Biochemist: The target is flagellar protein FlgN from Desulfobulbus sp.: MTDVRQTMEDSLALYRQLKCAMDMIERKLPLLDVAATVRATGELERLHERILGMDRKLLQEIRPENVHALEGQMEIRRSLLTEILEQNRTLLPKLKSRLAGYRNELLKIRSGITSMRGYQHKMNPRGGRINTVN

The starting minibinder is: QKFKFDGKDPLDEFADDFFNYNVELGFNLYRLRKAAEGEEVDEEEEEEVLEEIEEEVLEEVEEFLERNKK

In silico complex, binder last:
């Protein structure tokens, strides 16, 4: 019983770290290359694994006798989780849209290379000389 | 709605929050990483991953509720 409030605070702290990491990715997304974006999203998964470990500890510690003392923290937790999930919902399409743009530019570059080696219209009839890969 | 329990037992509320939030978060973060990797993951594969996450988390919730059922 004495540690369940601390375990709940530790869990909240991890969720706040996840929120902070997601905020960082969203702000930096226009500046991240593909490798950095993959690494950053992988870090979110690692952090969620830590959260699951802490939440499992909560499952072991919470009892009918102590759960009412946690109601305030549970409300804070629910509010924070709702924010995290909503942010994740908006981040996913932003990331897909940005990476679809990268994919398109890579295909155009490959088509341009293919055209220089022989057949300009065989694989990409609309192929161009777009040099925007950075 | 789907995972609401009757009444406002805080223990049931925590179990519901644990299940719903960890399932949705785990699935969303998987999708985010796959999107970052540039992989097109078909809907069947995504559904299998979601079911796997749901099964794992549900088992933990059921154990918790059974332990506290007295």

Structural biologist: All structures and outcomes here are computed predictions, untested by experiment.

Biochemist: Binder Glu56 and Glu60 both form salt bridges with target Arg56. Would Glu56Arg with Glu60Gln be a step backward?

Structural biologist: No, predicted binding stands still. Binder Arg56 pairs with target Glu49, perhaps offsetting the lost bridges, while Gln60 still touches target Arg56.

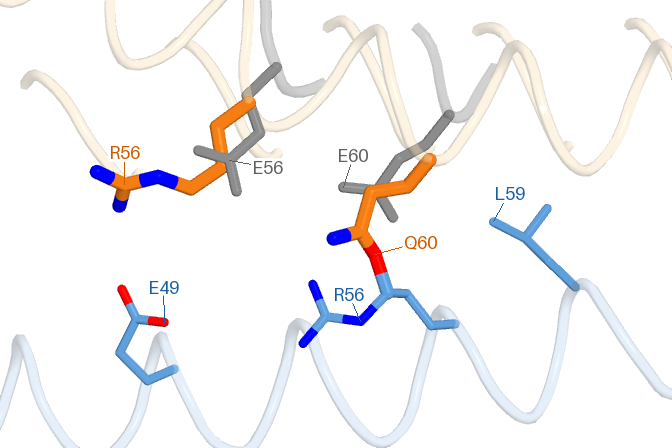
Glu56Arg and Glu60Gln, old side chains gray and new orange, with target Glu49, Arg56 and Leu59 in blue. These views use one predicted model apiece and draw its polar contacts as dashes; a bond that most other predictions lack is treated as absent in the text.

Biochemist: Binder Glu37 rests against target Val38. Would Glu37Gln be an upgrade?

Structural biologist: No, the prediction is a wash. Glutamine only grazes Val38, suggesting that contact matters little.

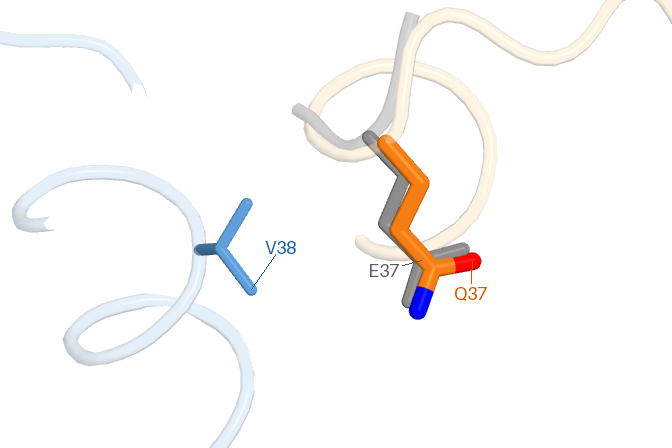
Glu37Gln beside target Val38.

Biochemist: Binder Phe18 contacts target Asp55 and Leu59, and binder Arg67 hydrogen-bonds to Leu59's backbone. Does binding go down with Phe18Leu and Arg67Leu?

Structural biologist: Yes, predicted binding drops. Leu18 keeps both partners, while Leu67 trades the hydrogen bond for contact with target Arg63. Either mutation could be responsible.

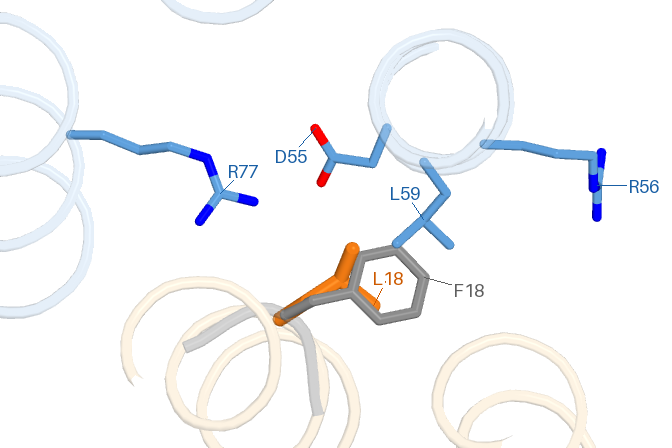
Phe18Leu near target Asp55 and Leu59.

Biochemist: Binder Asn28 touches target Asn88. How does Asn28Asp affect affinity?

Structural biologist: There is no discernible predicted effect. The similarly sized aspartate keeps that contact.

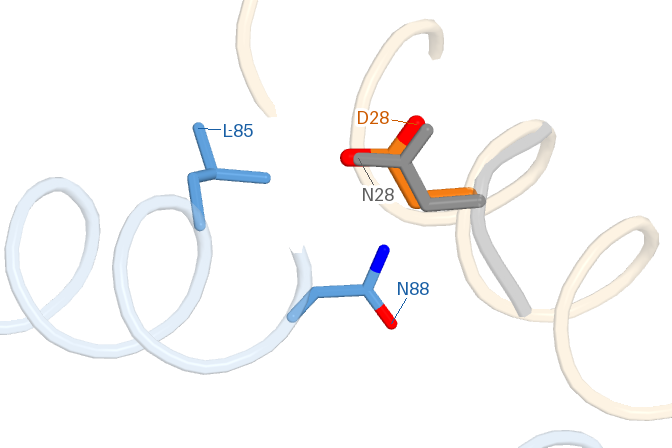
Asn28Asp near target Leu85 and Asn88.

Biochemist: Binder Glu13 pairs with target Arg78, and binder Ala36 touches target Thr37, Val38 and Thr41. Would Glu13Val with Ala36Val be a setback?

Structural biologist: No, a predicted step forward, and both enter the baseline. Val13 meets target Met74, and Val36 target Thr41. The pose shifts, bringing binder Phe5 against target Glu71, Met74 and Glu75. Added nonpolar packing may help, though neither mutation can be credited alone.

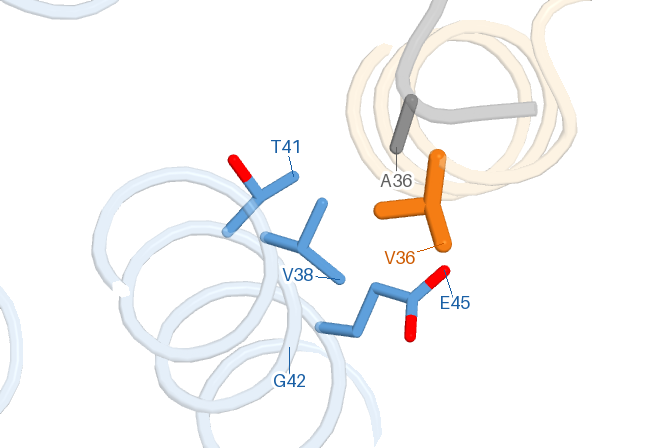
Ala36Val near target Val38 and Thr41, with the old binder overlaid on the new pose.

Biochemist: Binder Pro10 touches target Val67, His68 and Glu71; binder Glu24 touches target Leu85 and pairs with Arg89. Would Pro10Arg with Glu24Gln improve things?

Structural biologist: No, they come out even in the prediction. Arg10 bonds with His68 and Glu71, and Gln24 hydrogen-bonds to Arg89. Binder Phe5 loses its packing, possibly cancelling any gain.

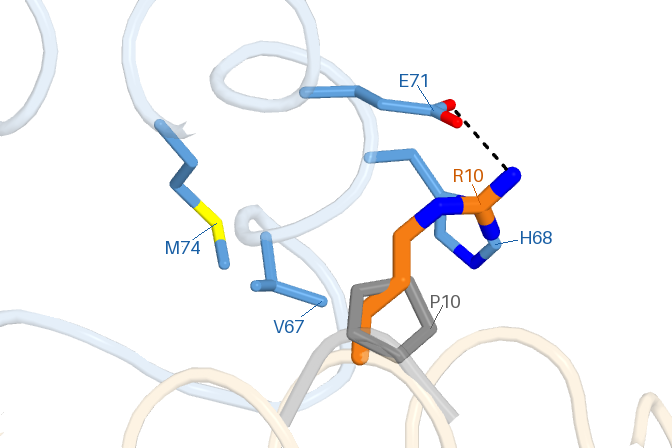
Pro10Arg near target Val67, His68 and Glu71.

Biochemist: Binder Asn28 now touches target Asn88 and Leu92. Does binding fall with Asn28Ser?

Structural biologist: No, predicted binding stays level. Serine hydrogen-bonds to Asn88, so a small polar residue seems sufficient.

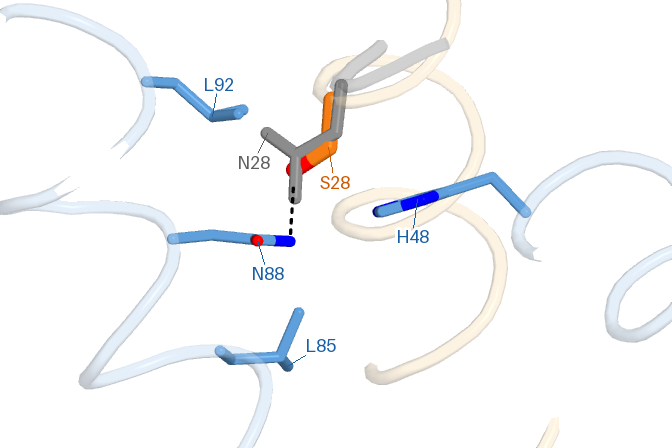
Asn28Ser near target Asn88 and Leu92.

Biochemist: Evaluate Glu60Val, which removes a salt bridge to target Arg56.

Structural biologist: Computed affinity is about the same. Valine just brushes target Leu59 and the pose shifts, so the bridge looks dispensable.

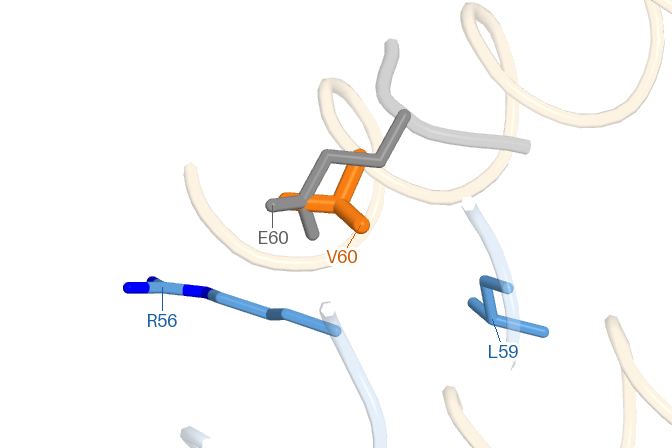
Glu60Val near target Arg56 and Leu59.

Biochemist: Binder Glu24 contacts target Leu85 and Arg89; binder Leu29 contacts target Glu45, His48, Glu49 and Leu52. Would Glu24His with Leu29Trp be a step backward?

Structural biologist: Yes, predicted binding worsens. His24 loses the Arg89 salt bridge, while Trp29 meets target Leu44 and hydrogen-bonds to His48. Lost charge or added bulk could be to blame.

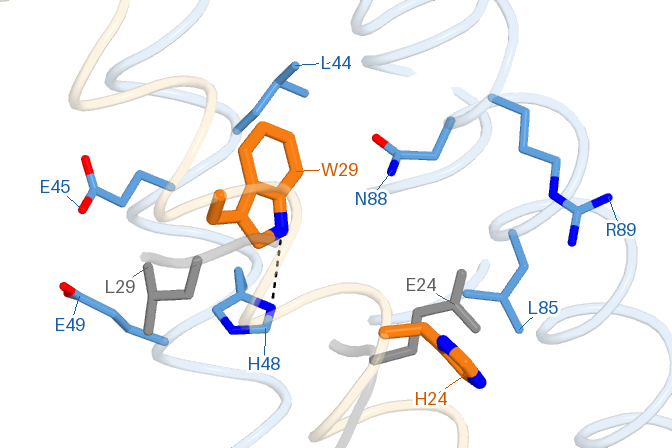
Glu24His and Leu29Trp with target Leu44, His48, Leu85 and Arg89.

Biochemist: Binder Tyr21 lies against target Arg78, Leu81 and Leu85 and hydrogen-bonds to Thr82. Would Tyr21Phe be an upgrade?

Structural biologist: Yes, a predicted upgrade, and it joins the baseline. The pose shifts, and Phe21 nestles among target Tyr15, Ile51, Leu81, Ile84 and Leu85. Burying a hydroxyl is costly without a partner, so removing it probably lets the ring enter this hydrophobic pocket.

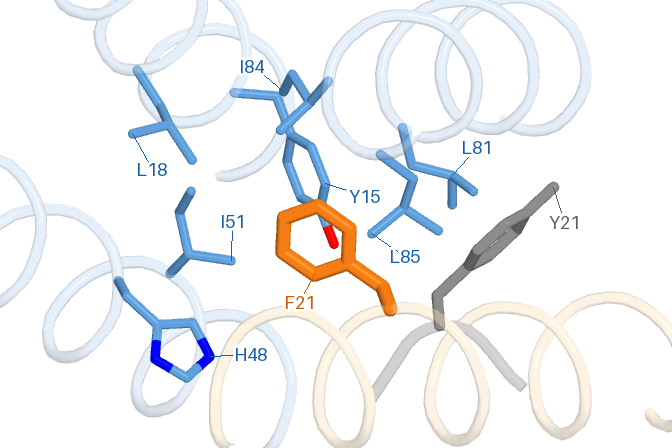
Tyr21Phe with target Tyr15, Ile51, Leu81, Ile84 and Leu85.

Biochemist: Binder Arg67 bonds to target Leu59's backbone, close to the target's positive Arg63. Does Arg67Met lower binding?

Structural biologist: No, modelled binding holds steady. Methionine leans on Arg63, and relief from repulsion may balance the lost bond.

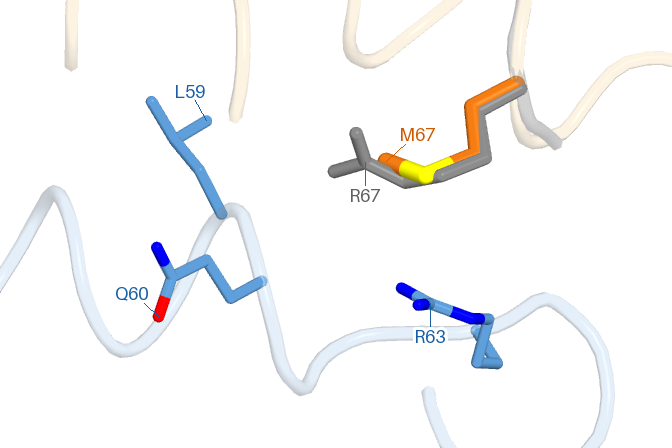
Arg67Met near target Leu59 and Arg63.

Biochemist: Binder Leu29 now touches target Leu44, Glu45, His48 and Leu92, while binder Glu37 has no lasting partner. Assess Leu29Arg with Glu37Asp.

Structural biologist: Predicted affinity hardly moves. Arg29 lies along target His48, Glu49 and Leu52, and its salt bridge to Glu45 may compensate for lost hydrophobic contacts. Asp37 remains unengaged.

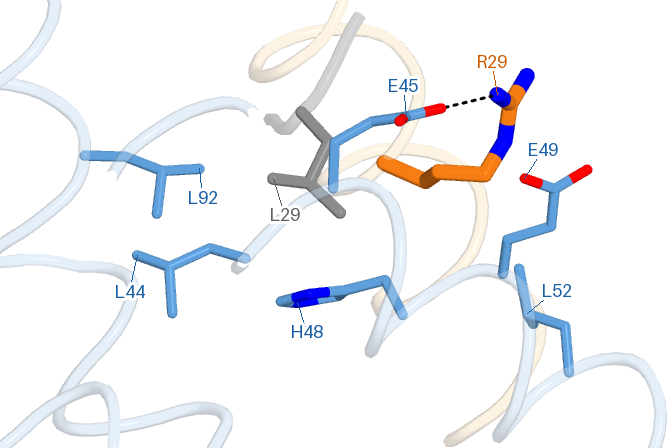
Leu29Arg near target Glu45, His48, Glu49 and Leu52.

Biochemist: Binder Leu32 sits against target Thr41, Leu95 and Lys96. Would Leu32Arg set the binder back?

Structural biologist: Yes, binding is predicted to weaken. Arginine hydrogen-bonds to target His48 and Asn88, but lies against Leu92 and Leu95, nonpolar neighbours that probably suit its charge poorly.

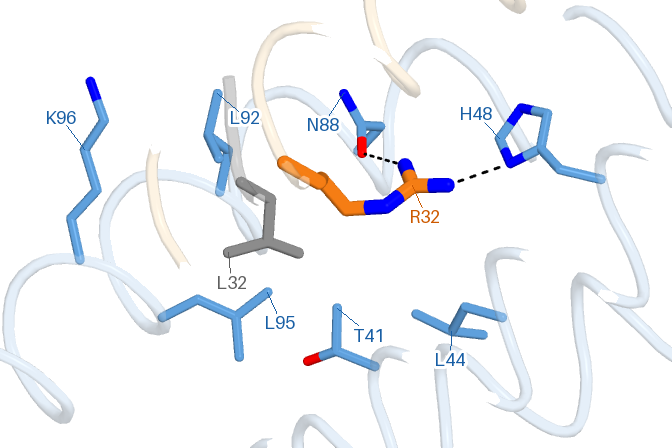
Leu32Arg with target His48, Asn88, Leu92 and Leu95.

Biochemist: Binder Phe14 contacts target Met8, Leu58, Leu59, Ile62 and Arg77. Suppose Phe14Lys goes in. Is that an upgrade?

Structural biologist: No, a large predicted downgrade. Lysine touches target Ile62 and Met74 but gives up most of the ring's contacts. It likely suffers from both hydrophobic surroundings and repulsion by nearby Arg77.

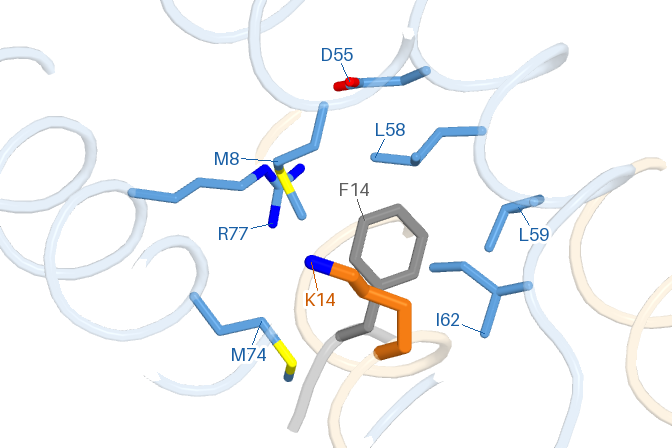
Phe14Lys with target Met8, Leu58, Ile62, Met74 and Arg77.

Biochemist: Binder Arg31 sits near another positive charge, target Lys96. Does binding go down with Arg31Asn?

Structural biologist: No, it stays level in the prediction. Asparagine scarcely reaches Lys96, which now pairs with binder Glu46. The original repulsion seems minor.

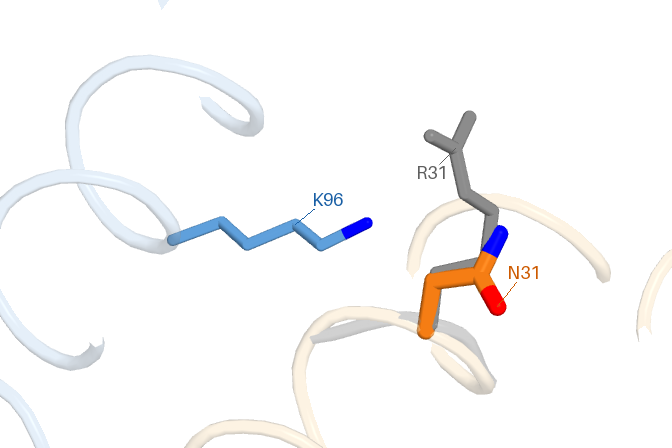
Arg31Asn beside target Lys96.

Biochemist: Binder Phe14 occupies the pocket around target Leu58, and binder Asp17 touches target Leu81 and pairs with Arg78. Evaluate Phe14Met with Asp17Gly.

Structural biologist: This variant shows no clear change in computed affinity. Met14 contacts target Met8, Leu58, Ile62, Met74 and Arg77, plausibly serving as a hydrophobic substitute for the ring. Gly17 loses the salt bridge and only skims Leu81.

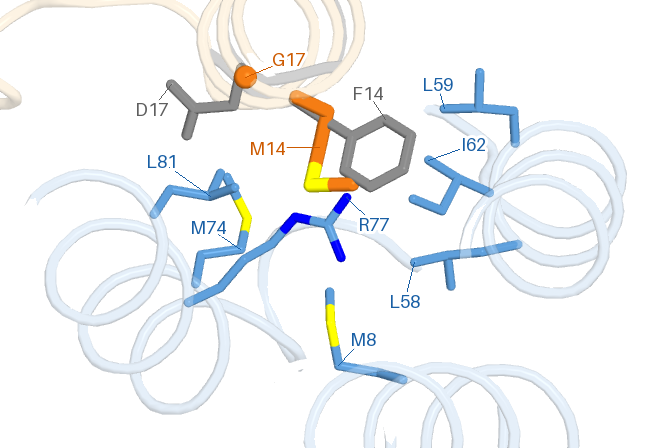
Phe14Met and Asp17Gly with target Met8, Leu58, Ile62 and Leu81.

Biochemist: Binder Arg33 forms a salt bridge with target Glu45. Would Arg33Lys lose ground?

Structural biologist: No, predicted binding stays put. Lysine touches Glu45 without the bridge, which apparently contributes little.

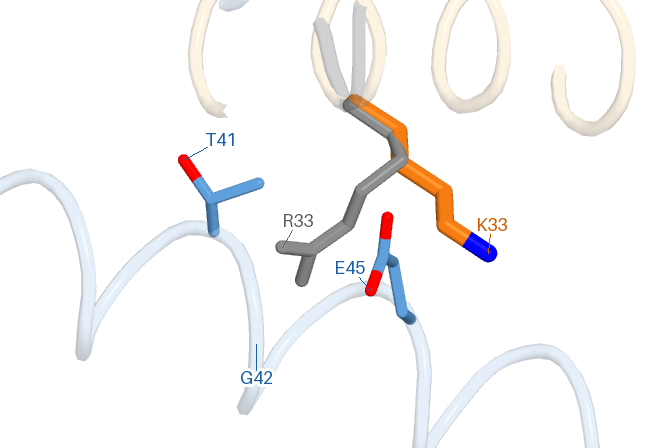
Arg33Lys near target Thr41 and Glu45.

Biochemist: Binder Leu29 still contacts target Leu44, Glu45, His48 and Leu92. Would Leu29Met be an improvement?

Structural biologist: No, a predicted downgrade. Methionine leaves Leu44 and Leu92 and lies along target His48, Glu49 and Leu52. Arginine sits similarly without penalty in the variant with Glu37Asp, so the difference may be methionine's lack of a compensating salt bridge.

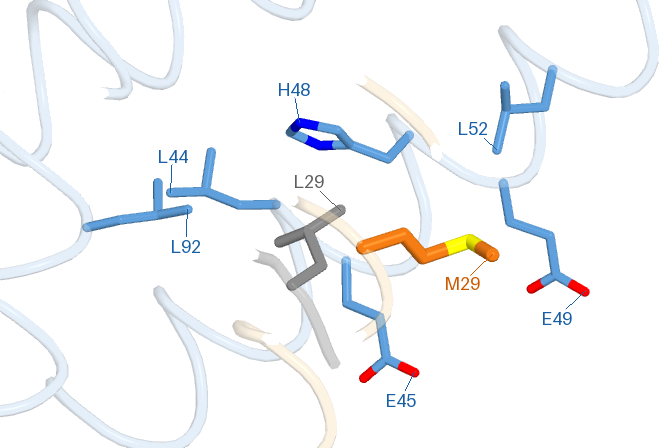
Leu29Met with target Leu44, His48, Glu49, Leu52 and Leu92.

Biochemist: Phe5, in a binder loop, rests on target Met74, Glu75 and Arg78. Does Phe5Tyr reduce binding?

Structural biologist: No, expected binding stays level. Tyrosine keeps only Arg78, and the contacts don't explain why that loss is tolerated.

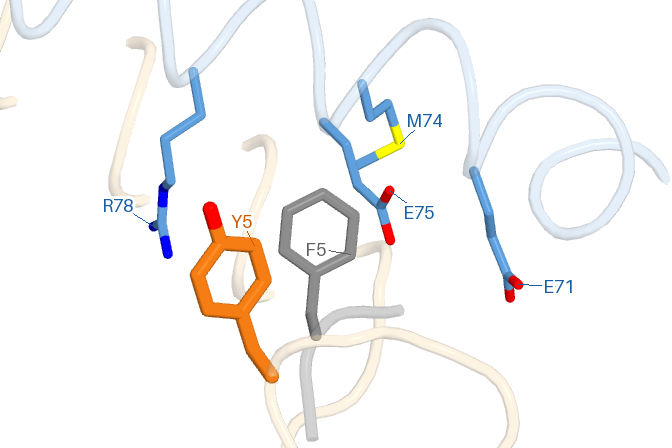
Phe5Tyr near target Met74, Glu75 and Arg78.

Biochemist: Which design is best overall?

Structural biologist: The baseline carrying Glu13Val, Tyr21Phe and Ala36Val, which is predicted to bind far better than the start, with a confidently modelled interface: QKFKFDGKDPLDVFADDFFNFNVELGFNLYRLRKAVEGEEVDEEEEEEVLEEIEEEVLEEVEEFLERNKK

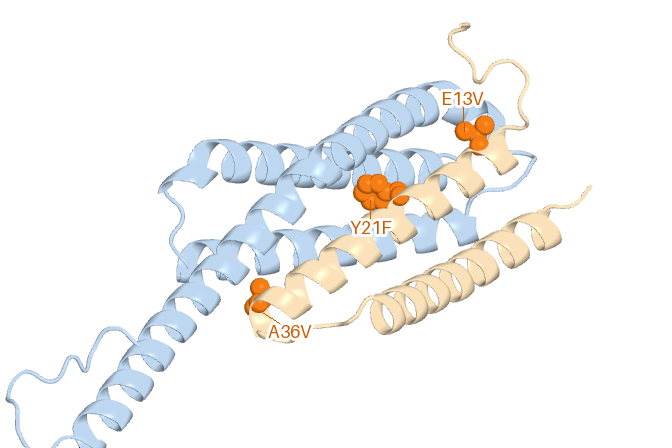
The final complex, target pale blue and binder pale orange, with side chains that differ from the start as orange spheres.

Biochemist: What does this target want from a binder?

Structural biologist: The predictions favor a hydrophobic face along the binder's first helix. Position 14 wants a large nonpolar side chain against target Met8, Leu58 and Ile62: phenylalanine, or methionine, which is tolerated alongside Asp17Gly. Position 21 prefers phenylalanine to tyrosine for the pocket around target Tyr15, Ile51 and Ile84. Leucine suits binder positions 29 and 32, and valines at 13 and 36 are favored as a pair.

They argue against lysine at 14, arginine at 32 and methionine at 29, and against combining Phe18Leu with Arg67Leu or Glu24His with Leu29Trp. Polar binder positions 28, 31, 33, 37, 56 and 60 tolerate the substitutions tried without gaining from them, so fitting the hydrophobic pockets appears to matter more than adjusting surface charges.